# Designing a minibinder against a Tanacetum cinerariifolium polymerase

The target was a protein annotated as an RNA-directed DNA polymerase from Tanacetum cinerariifolium, and the sequence used may be just one of its domains. The site spanned helices, adjoining loops and two aromatic residues on strands. The binder had 70 residues, forming two helices joined by an acidic loop.

Target sequence: MQTQTSNTLHNAIMEAGSKDRPPMLAPGNYVQWKSRIKRYIDTKPNHELIHYCLENPPYELGWKDKRVPNSDGNLTTTTERVFETYKNVTQDIRDQLNTEAEAVQIILTGIDNDIYSTVNACPNACEIWKAIERLKQGESINVQDL

Starting binder: NLEEFEEIRKAFKEELSEKEKLLQEFEDDDDDDDDDRNEALLKLLREYFIVKREYMQIQKQLNQFLKANQ

The two are predicted to dock like this:
Amino acid sequence: MQTQTSNTLHNAIMEAGSKDRPPMLAPGNYVQWKSRIKRYIDTKPNHELIHYCLENPPYELGWKDKRVPNSDGNLTTTTERVFETYKNVTQDIRDQLNTEAEAVQIILTGIDNDIYSTVNACPNACEIWKAIERLKQGESINVQDL
Amino acid sequence: NLEEFEEIRKAFKEELSEKEKLLQEFEDDDDDDDDDRNEALLKLLREYFIVKREYMQIQKQLNQFLKANQ
Repeated sequence: MQTQTSNTLHNAIMEAGSKDRPPMLAPGNYVQWKSRIKRYIDTKPNHELIHYCLENPPYELGWKDKRVPNSDGNLTTTTERVFETYKNVTQDIRDQLNTEAEAVQIILTGIDNDIYSTVNACPNACEIWKAIERLKQGESINVQDL
Repeated sequence: NLEEFEEIRKAFKEELSEKEKLLQEFEDDDDDDDDDRNEALLKLLREYFIVKREYMQIQKQLNQFLKANQ
């Protein structure tokens, strides 16, 4: 019933890549595509951070104890639990979140709707990257045929 | 507590739904494909992925909380 929303999102992703398009994954070309994506990433100013996002889990947002400021703005010893958001974390963490989002966009722009529908539940670039590898290794090798 | 998790989850879900609507409006809009429009679309798309991750993280922790209390 709601598959139309998934297709609409993927269409937006493909439109966003129309000016500077990452390589598209074609049947039987996974190894070549993987190499081409990495070379495409090498053209980016933040390429080292993007490569990192493909191979490592991202910073995990969660509950943190943060010191409560008093009426003068000075931090007290009293703490409260807050859930981390993009807006309340350090700039260093925001930069990691931004780069991770770019990595997701790059990967998803390079795949068709069939692959997208298989991986769209993955939470981050690293999981998407690994899921595509598993999917394409499954196409090339049946465990029983080894 | 559960009420706290649900308030945060709901806030992220609403923001996620707003971003999805804006992305759909970009797709339905404009015959002109210029650099300013493409830049805005990329920015919105990356904001969408950030909010989606926030939503998925609170959802994951809510599910863990519920399992711990069974």

All structures and binding outcomes here were computed, not measured. Each variant changed the binder and was compared with the baseline, the best design up to that point.

## Variant 1

Glu27Leu, Asn38His, Arg46Glu and Ile58Leu together gave a predicted loss. In the second helix, Arg46 had formed a salt bridge with target Glu102 and a hydrogen bond to target Gln105. Glu46 made neither and brought negative charge to an acidic neighborhood, a possible cause. Leu27, in the first helix, traded a hydrogen bond to target Asn11 for packing. His38 bonded to the backbone of target Ala16, and Leu58 stayed against target Phe83.

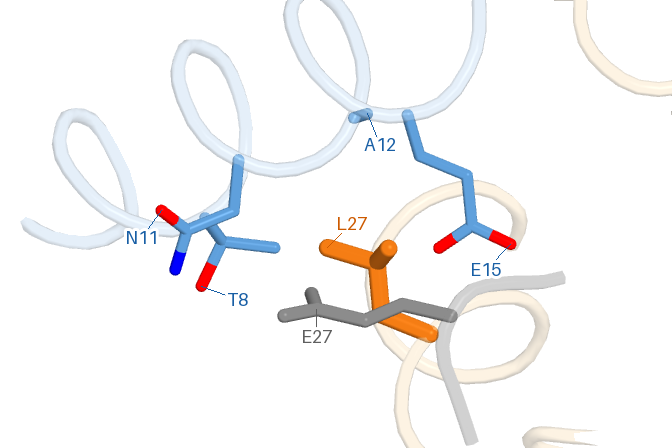
Glu27Leu near target Thr8, Asn11, Ala12 and Glu15, with the old side chain gray, the new one orange and target residues blue. Each close-up shows one of several predicted models, with close polar atoms joined by dashes; only those that persist from model to model count as bonds in the text.

## Variant 2

Phe12Leu, Leu42Gly, Arg53Leu and Met56Phe left predicted binding about the same. Shortening the side chains at 12 and 42 removed their packing on target Phe83 and Thr85, and on target Ala16 and Gln105, respectively. Leu53 and Phe56 still rested on target Pro58 and Pro123. Nonpolar groups suit proline rings, so gains there may have offset the losses.

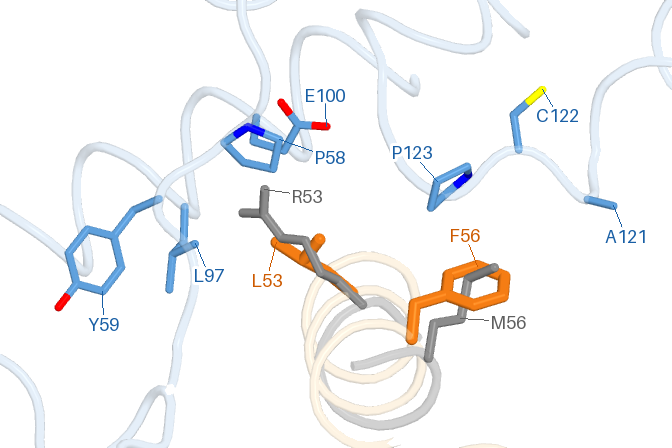
Arg53Leu and Met56Phe with target Pro58, Tyr59, Leu97 and Pro123.

## Variant 3

Arg37Met, Leu42Gln, Leu45Arg and Arg53Gln, all in the second helix, were computed to be roughly neutral. Met37 gave up the salt bridge to target Glu15, and Gln42 only grazed target Ala16. Arg45 kept the packing on target Ile13 and added a bond to its backbone, while Gln53 left target Pro58 and bonded to the backbone of target Leu97. The new polar contacts may have balanced those lost.

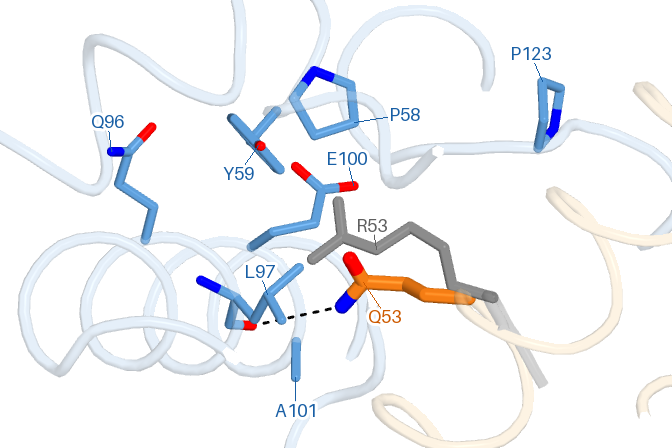
Arg53Gln with target Pro58, Leu97 and Glu100.

## Variant 4

Asn38Ala, Arg46Gln, Arg53Leu and Met56Phe made a better predicted binder, which became the baseline. Ala38, like the asparagine, only brushed the target, and Gln46 lost the arginine's salt bridge and hydrogen bond. Leu53 and Phe56 again covered target Pro58 and Pro123. Elsewhere, binder Gln57 bonded to the backbone of target Tyr59, and binder Gln61 reached target Phe83. The proline-facing pair may have helped once Phe12 and Leu42 were retained, but no single change could be credited.

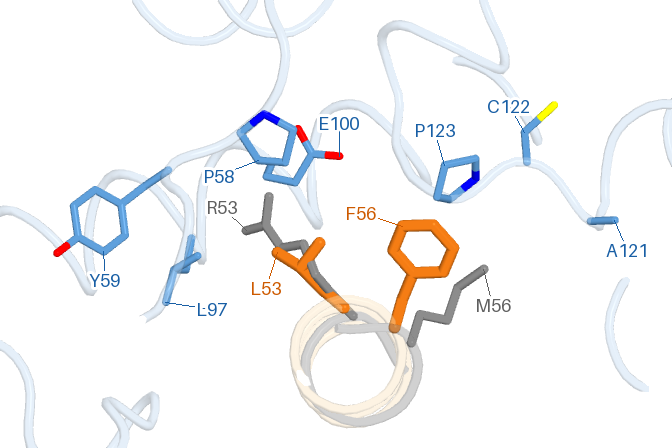
Arg53Leu and Met56Phe among target Pro58, Glu100, Cys122 and Pro123.

## Variant 5

With Ile58Lys, the modelled interaction got weaker. The lysine, late in the second helix, still lay against target Phe83 and added a hydrogen bond to the backbone of target Leu61. However, binder Phe12 lost target Thr85, and binder Gln61 lost target Phe83. A charged side chain probably fitted this nonpolar cluster less well than isoleucine.

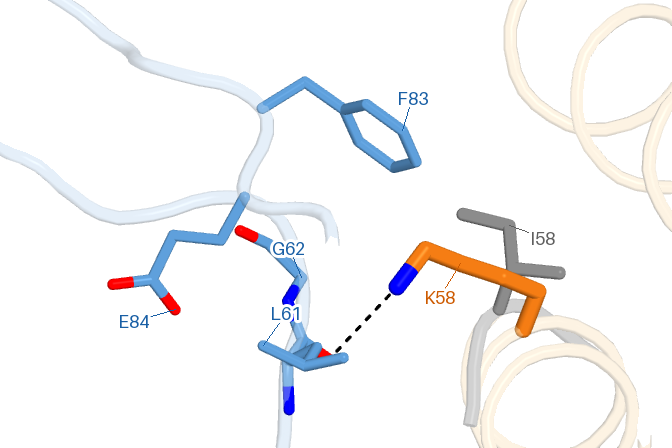
Ile58Lys beside target Leu61 and Phe83.

## Variant 6

Gln24Met made no appreciable difference to predicted binding. In the first helix, glutamine had scarcely reached target Thr8, whereas methionine packed on both target Thr5 and Thr8. Binder Arg37, Leu45 and Tyr48 each lost some packing, perhaps cancelling the benefit.

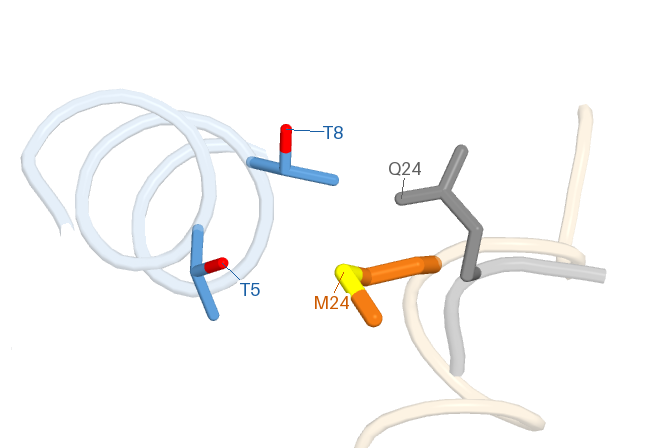
Gln24Met near target Thr5 and Thr8.

## Variant 7

Ile8Val was predicted to improve binding and was carried forward. Valine, one carbon smaller, kept the first helix packed on target Trp63 and Phe83. Farther away, binder Gln46 and Ile50 gained packing on target Ala101 and Leu97, respectively, while binder Lys60 lost its salt bridge to target Glu60. The smaller residue may have let the helices settle differently, though its own contacts did not explain the gain.

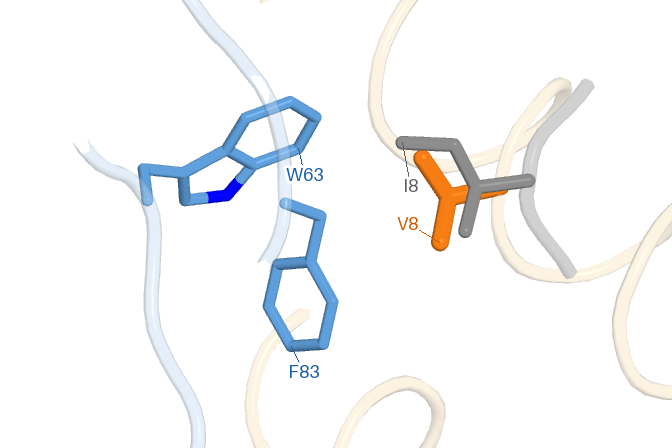
Ile8Val against target Trp63 and Phe83.

## Variant 8

Asn1Tyr, Glu4Met, Glu54Thr and Phe56Val produced a large predicted loss. Tyr1 packed on target Arg81, but Met4 could not keep the glutamate's salt bridge to it. In the second helix, Thr54 lost the hydrogen bond to the backbone of target Tyr86, and Val56 hardly reached target Pro123. Both were shorter, beta-branched replacements, which may have cost helix stability as well as contact.

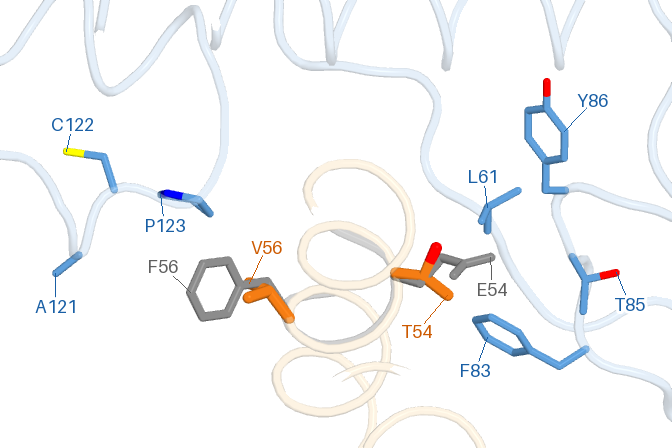
Glu54Thr and Phe56Val with target Leu61, Tyr86 and Pro123.

## Variant 9

The combination of Asn1Pro, Asp35Leu, Arg37Leu and Leu45Phe was computed to be unfavorable. Pro1 made no lasting contact, and Leu35, in the loop, swapped a backbone hydrogen bond to target Lys19 for packing. Leu37 lost the salt bridge to target Glu15. Phe45 reached target Gln105 and Leu108, while binder Phe49 lost target Ile13 and Gln105, suggesting that the two rings competed for space.

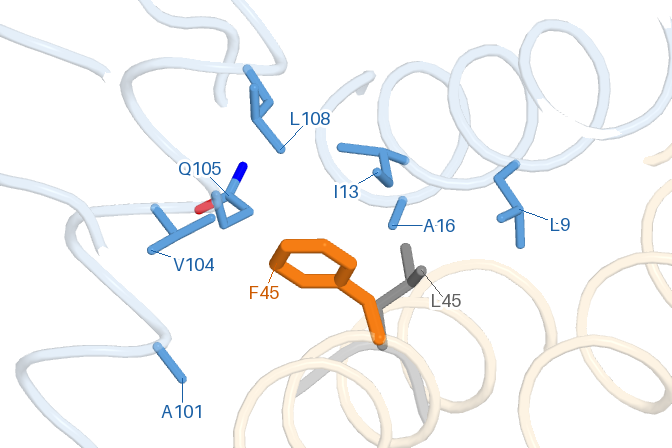
Leu45Phe among target Ile13, Gln105 and Leu108.

## Variant 10

Asp36Gln left the modelled interaction essentially unchanged. Neither residue, at the start of the second helix, held a contact with the target, so removing the charge apparently mattered little.

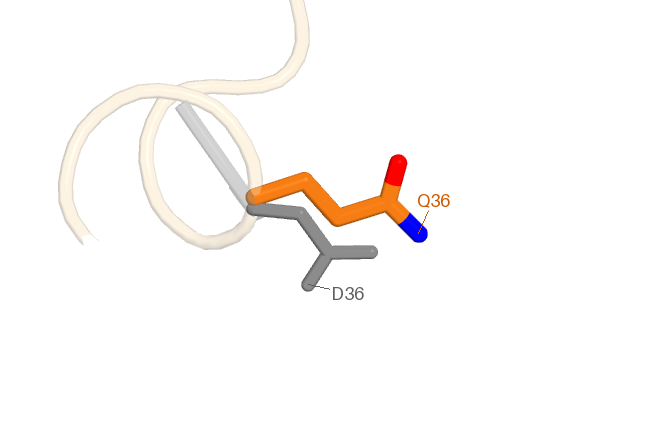
Asp36Gln, with no target residue close enough to be drawn.

## Variant 11

Leu42Gln, Phe49Trp, Glu54Leu and Gln61Leu yielded a much poorer predicted binder. The leucines kept their packing, but position 54 lost its hydrogen bond to the backbone of target Tyr86, and position 61 its bond to that of target Leu61. Nonpolar side chains cannot supply such bonds, a plausible part of the loss. Trp49 met the same target residues as phenylalanine despite its extra bulk, and Gln42 loosened the contact with target Ala16 and Gln105.

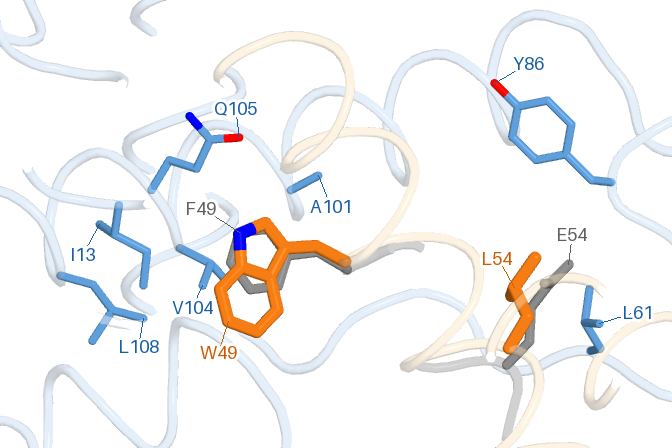
Phe49Trp and Glu54Leu with target Ile13, Leu61, Tyr86 and Val104.

## Variant 12

Ile58Lys, now on the baseline containing Val8, was predicted to impair binding severely. Lysine again packed on target Phe83 and bonded to the backbone of target Leu61, and binder Phe12 again lost target Thr85. This time binder Ile50 also lost target Leu97 and Ala101. That wider disruption may explain the larger penalty.

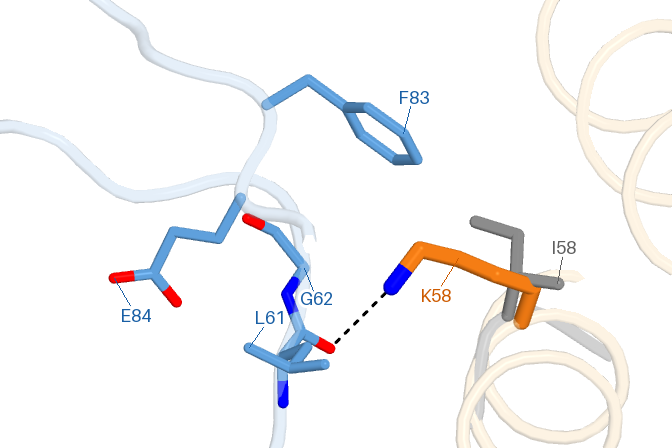
Ile58Lys near target Leu61, Gly62, Phe83 and Glu84.

## Variant 13

Glu4Asp, Phe5Tyr, Glu27Met and Leu42Ser brought a predicted gain, and this variant became the baseline. Asp4 and Tyr5 stayed on target Trp63, although Asp4 lost the salt bridge to target Arg81. Met27 extended the packing from target Thr8 to Asn11 and Ala12, as a flexible nonpolar chain can along a helix surface. Ser42 exchanged packing for a backbone hydrogen bond to target Gln105, and binder Gln46 bonded to the backbone of target Asn98. The changes could not be credited separately.

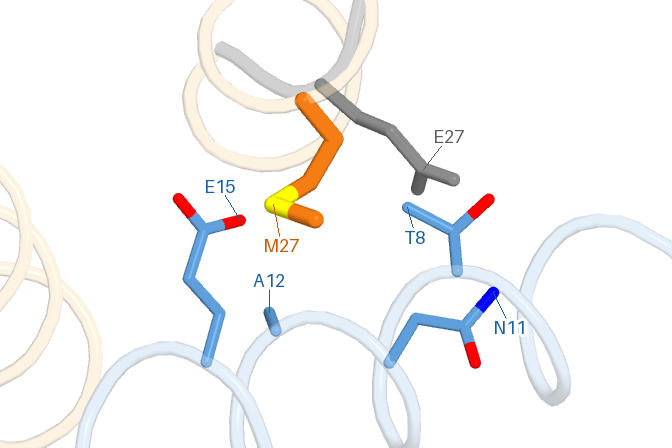
Glu27Met alongside target Thr8, Asn11 and Ala12.

## Variant 14

The modelled interaction got far weaker with Tyr5Phe, Leu23Phe, Arg37Met and Ile58Val. Phe5 and Val58 kept their partners, target Trp63 and Phe83, and Phe23 packed on target Leu9, which leucine had only skimmed. Met37 lost the salt bridge to target Glu15, and binder Asp34 came close to that like charge. Repulsion may have contributed, but Arg37Met had been tolerated in variant 3. Binder Gln46 also lost its bond to target Asn98, and binder Gln61 its packing on target Phe83.

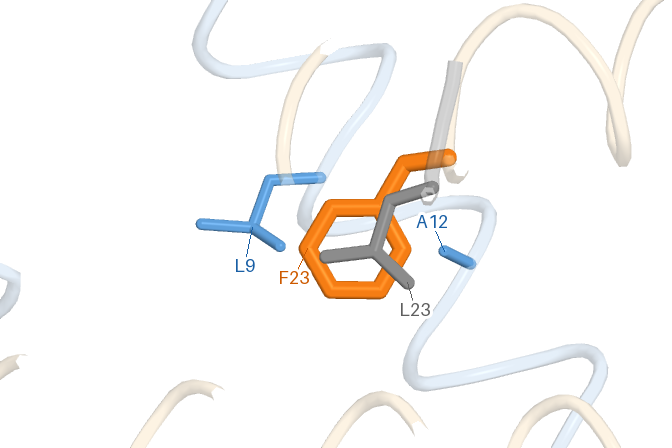
Leu23Phe near target Leu9 and Ala12.

## Variant 15

Gln46Trp was computed to be unfavorable. Glutamine had bonded to the backbone of target Asn98, whereas tryptophan bonded to that residue and packed on it and target Tyr86. One helical turn along, however, binder Ile50 lost target Leu97 and Ala101. The large ring may have gained its contacts at its neighbor's expense.

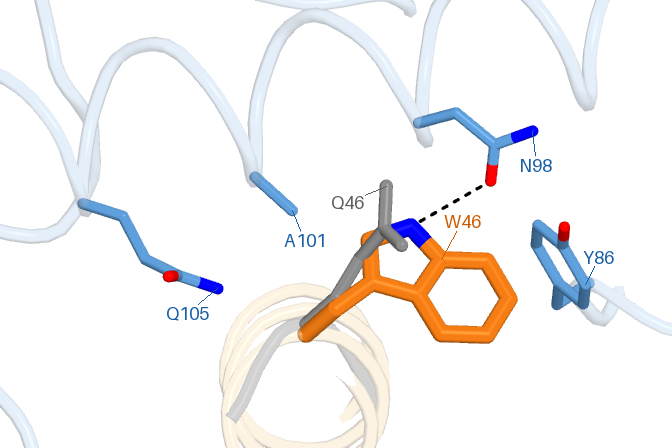
Gln46Trp among target Tyr86, Asn98, Ala101 and Gln105.

## Variant 16

Met27Gln, Leu45Ile, Phe49Ile and Ile50Leu led to a predicted loss. Ile49 reached target Leu9 but lost target Ile13 and Leu108, so it probably filled the nonpolar space between the target's helices less well than a ring. Gln27 lost target Thr8, Ile45 added target Gln105, and Leu50 kept the isoleucine's partners.

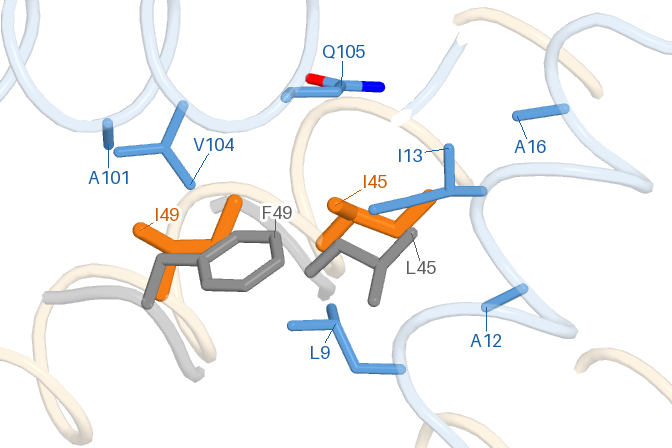
Phe49Ile and Leu45Ile with target Leu9, Ile13, Val104 and Gln105.

## Variant 17

With Gln24Thr, Glu54Met, Phe56Trp and Gln61Arg, predicted binding held about level. Thr24 lost contact with target Thr8. Met54 replaced the hydrogen bond to target Tyr86 with packing, suggesting that the bond was dispensable if that contact survived. Trp56 still covered target Pro123, and Arg61 kept the bond to the backbone of target Leu61 while losing target Phe83.

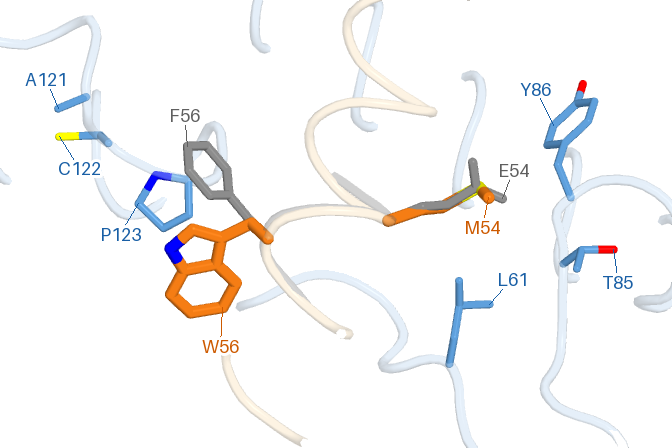
Glu54Met and Phe56Trp with target Leu61, Tyr86 and Pro123.

## What the target wants from a binder

The best design was variant 13, which included the changes from variants 4 and 7. It was a far better predicted binder than the starting design, with a confidently modelled interface.

Final binder: NLEDYEEVRKAFKEELSEKEKLLQEFMDDDDDDDDDRAEALSKLLQEYFIVKLEYFQIQKQLNQFLKANQ

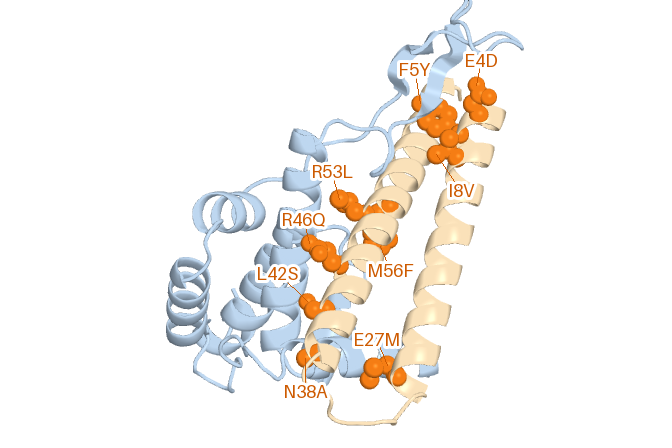
The final complex, with the target pale blue, the binder pale orange and side chains that differ from the start shown as orange spheres.

The predictions favored a largely nonpolar interface. Binder Phe49 lay against target Ile13, Ala101, Val104 and Leu108, flanked by aliphatic residues at 45 and 50. Binder Tyr5, Val8, Phe12 and Ile58 covered the target's Trp63 and Phe83 patch, where single changes supported valine over isoleucine at 8 and isoleucine over lysine at 58. Leucine at 53 and an aromatic ring at 56 suited the target's prolines, and Met27 lay along the helix bearing target Thr8, though these were only tested in combination.

Polar contacts completed the favored interface. Binder Arg37 paired with target Glu15, and glutamines at 46, 57 and 61 bonded to the target's backbone. Position 54 appeared to need a side chain that reached target Tyr86, as glutamate and methionine did.

The predictions argued most directly against lysine at 58 and tryptophan at 46, and more tentatively against resizing Phe49, placing a ring at 45, or shortening 54 and 56. A new contact was no guarantee of a predicted gain, especially when neighboring residues lost theirs.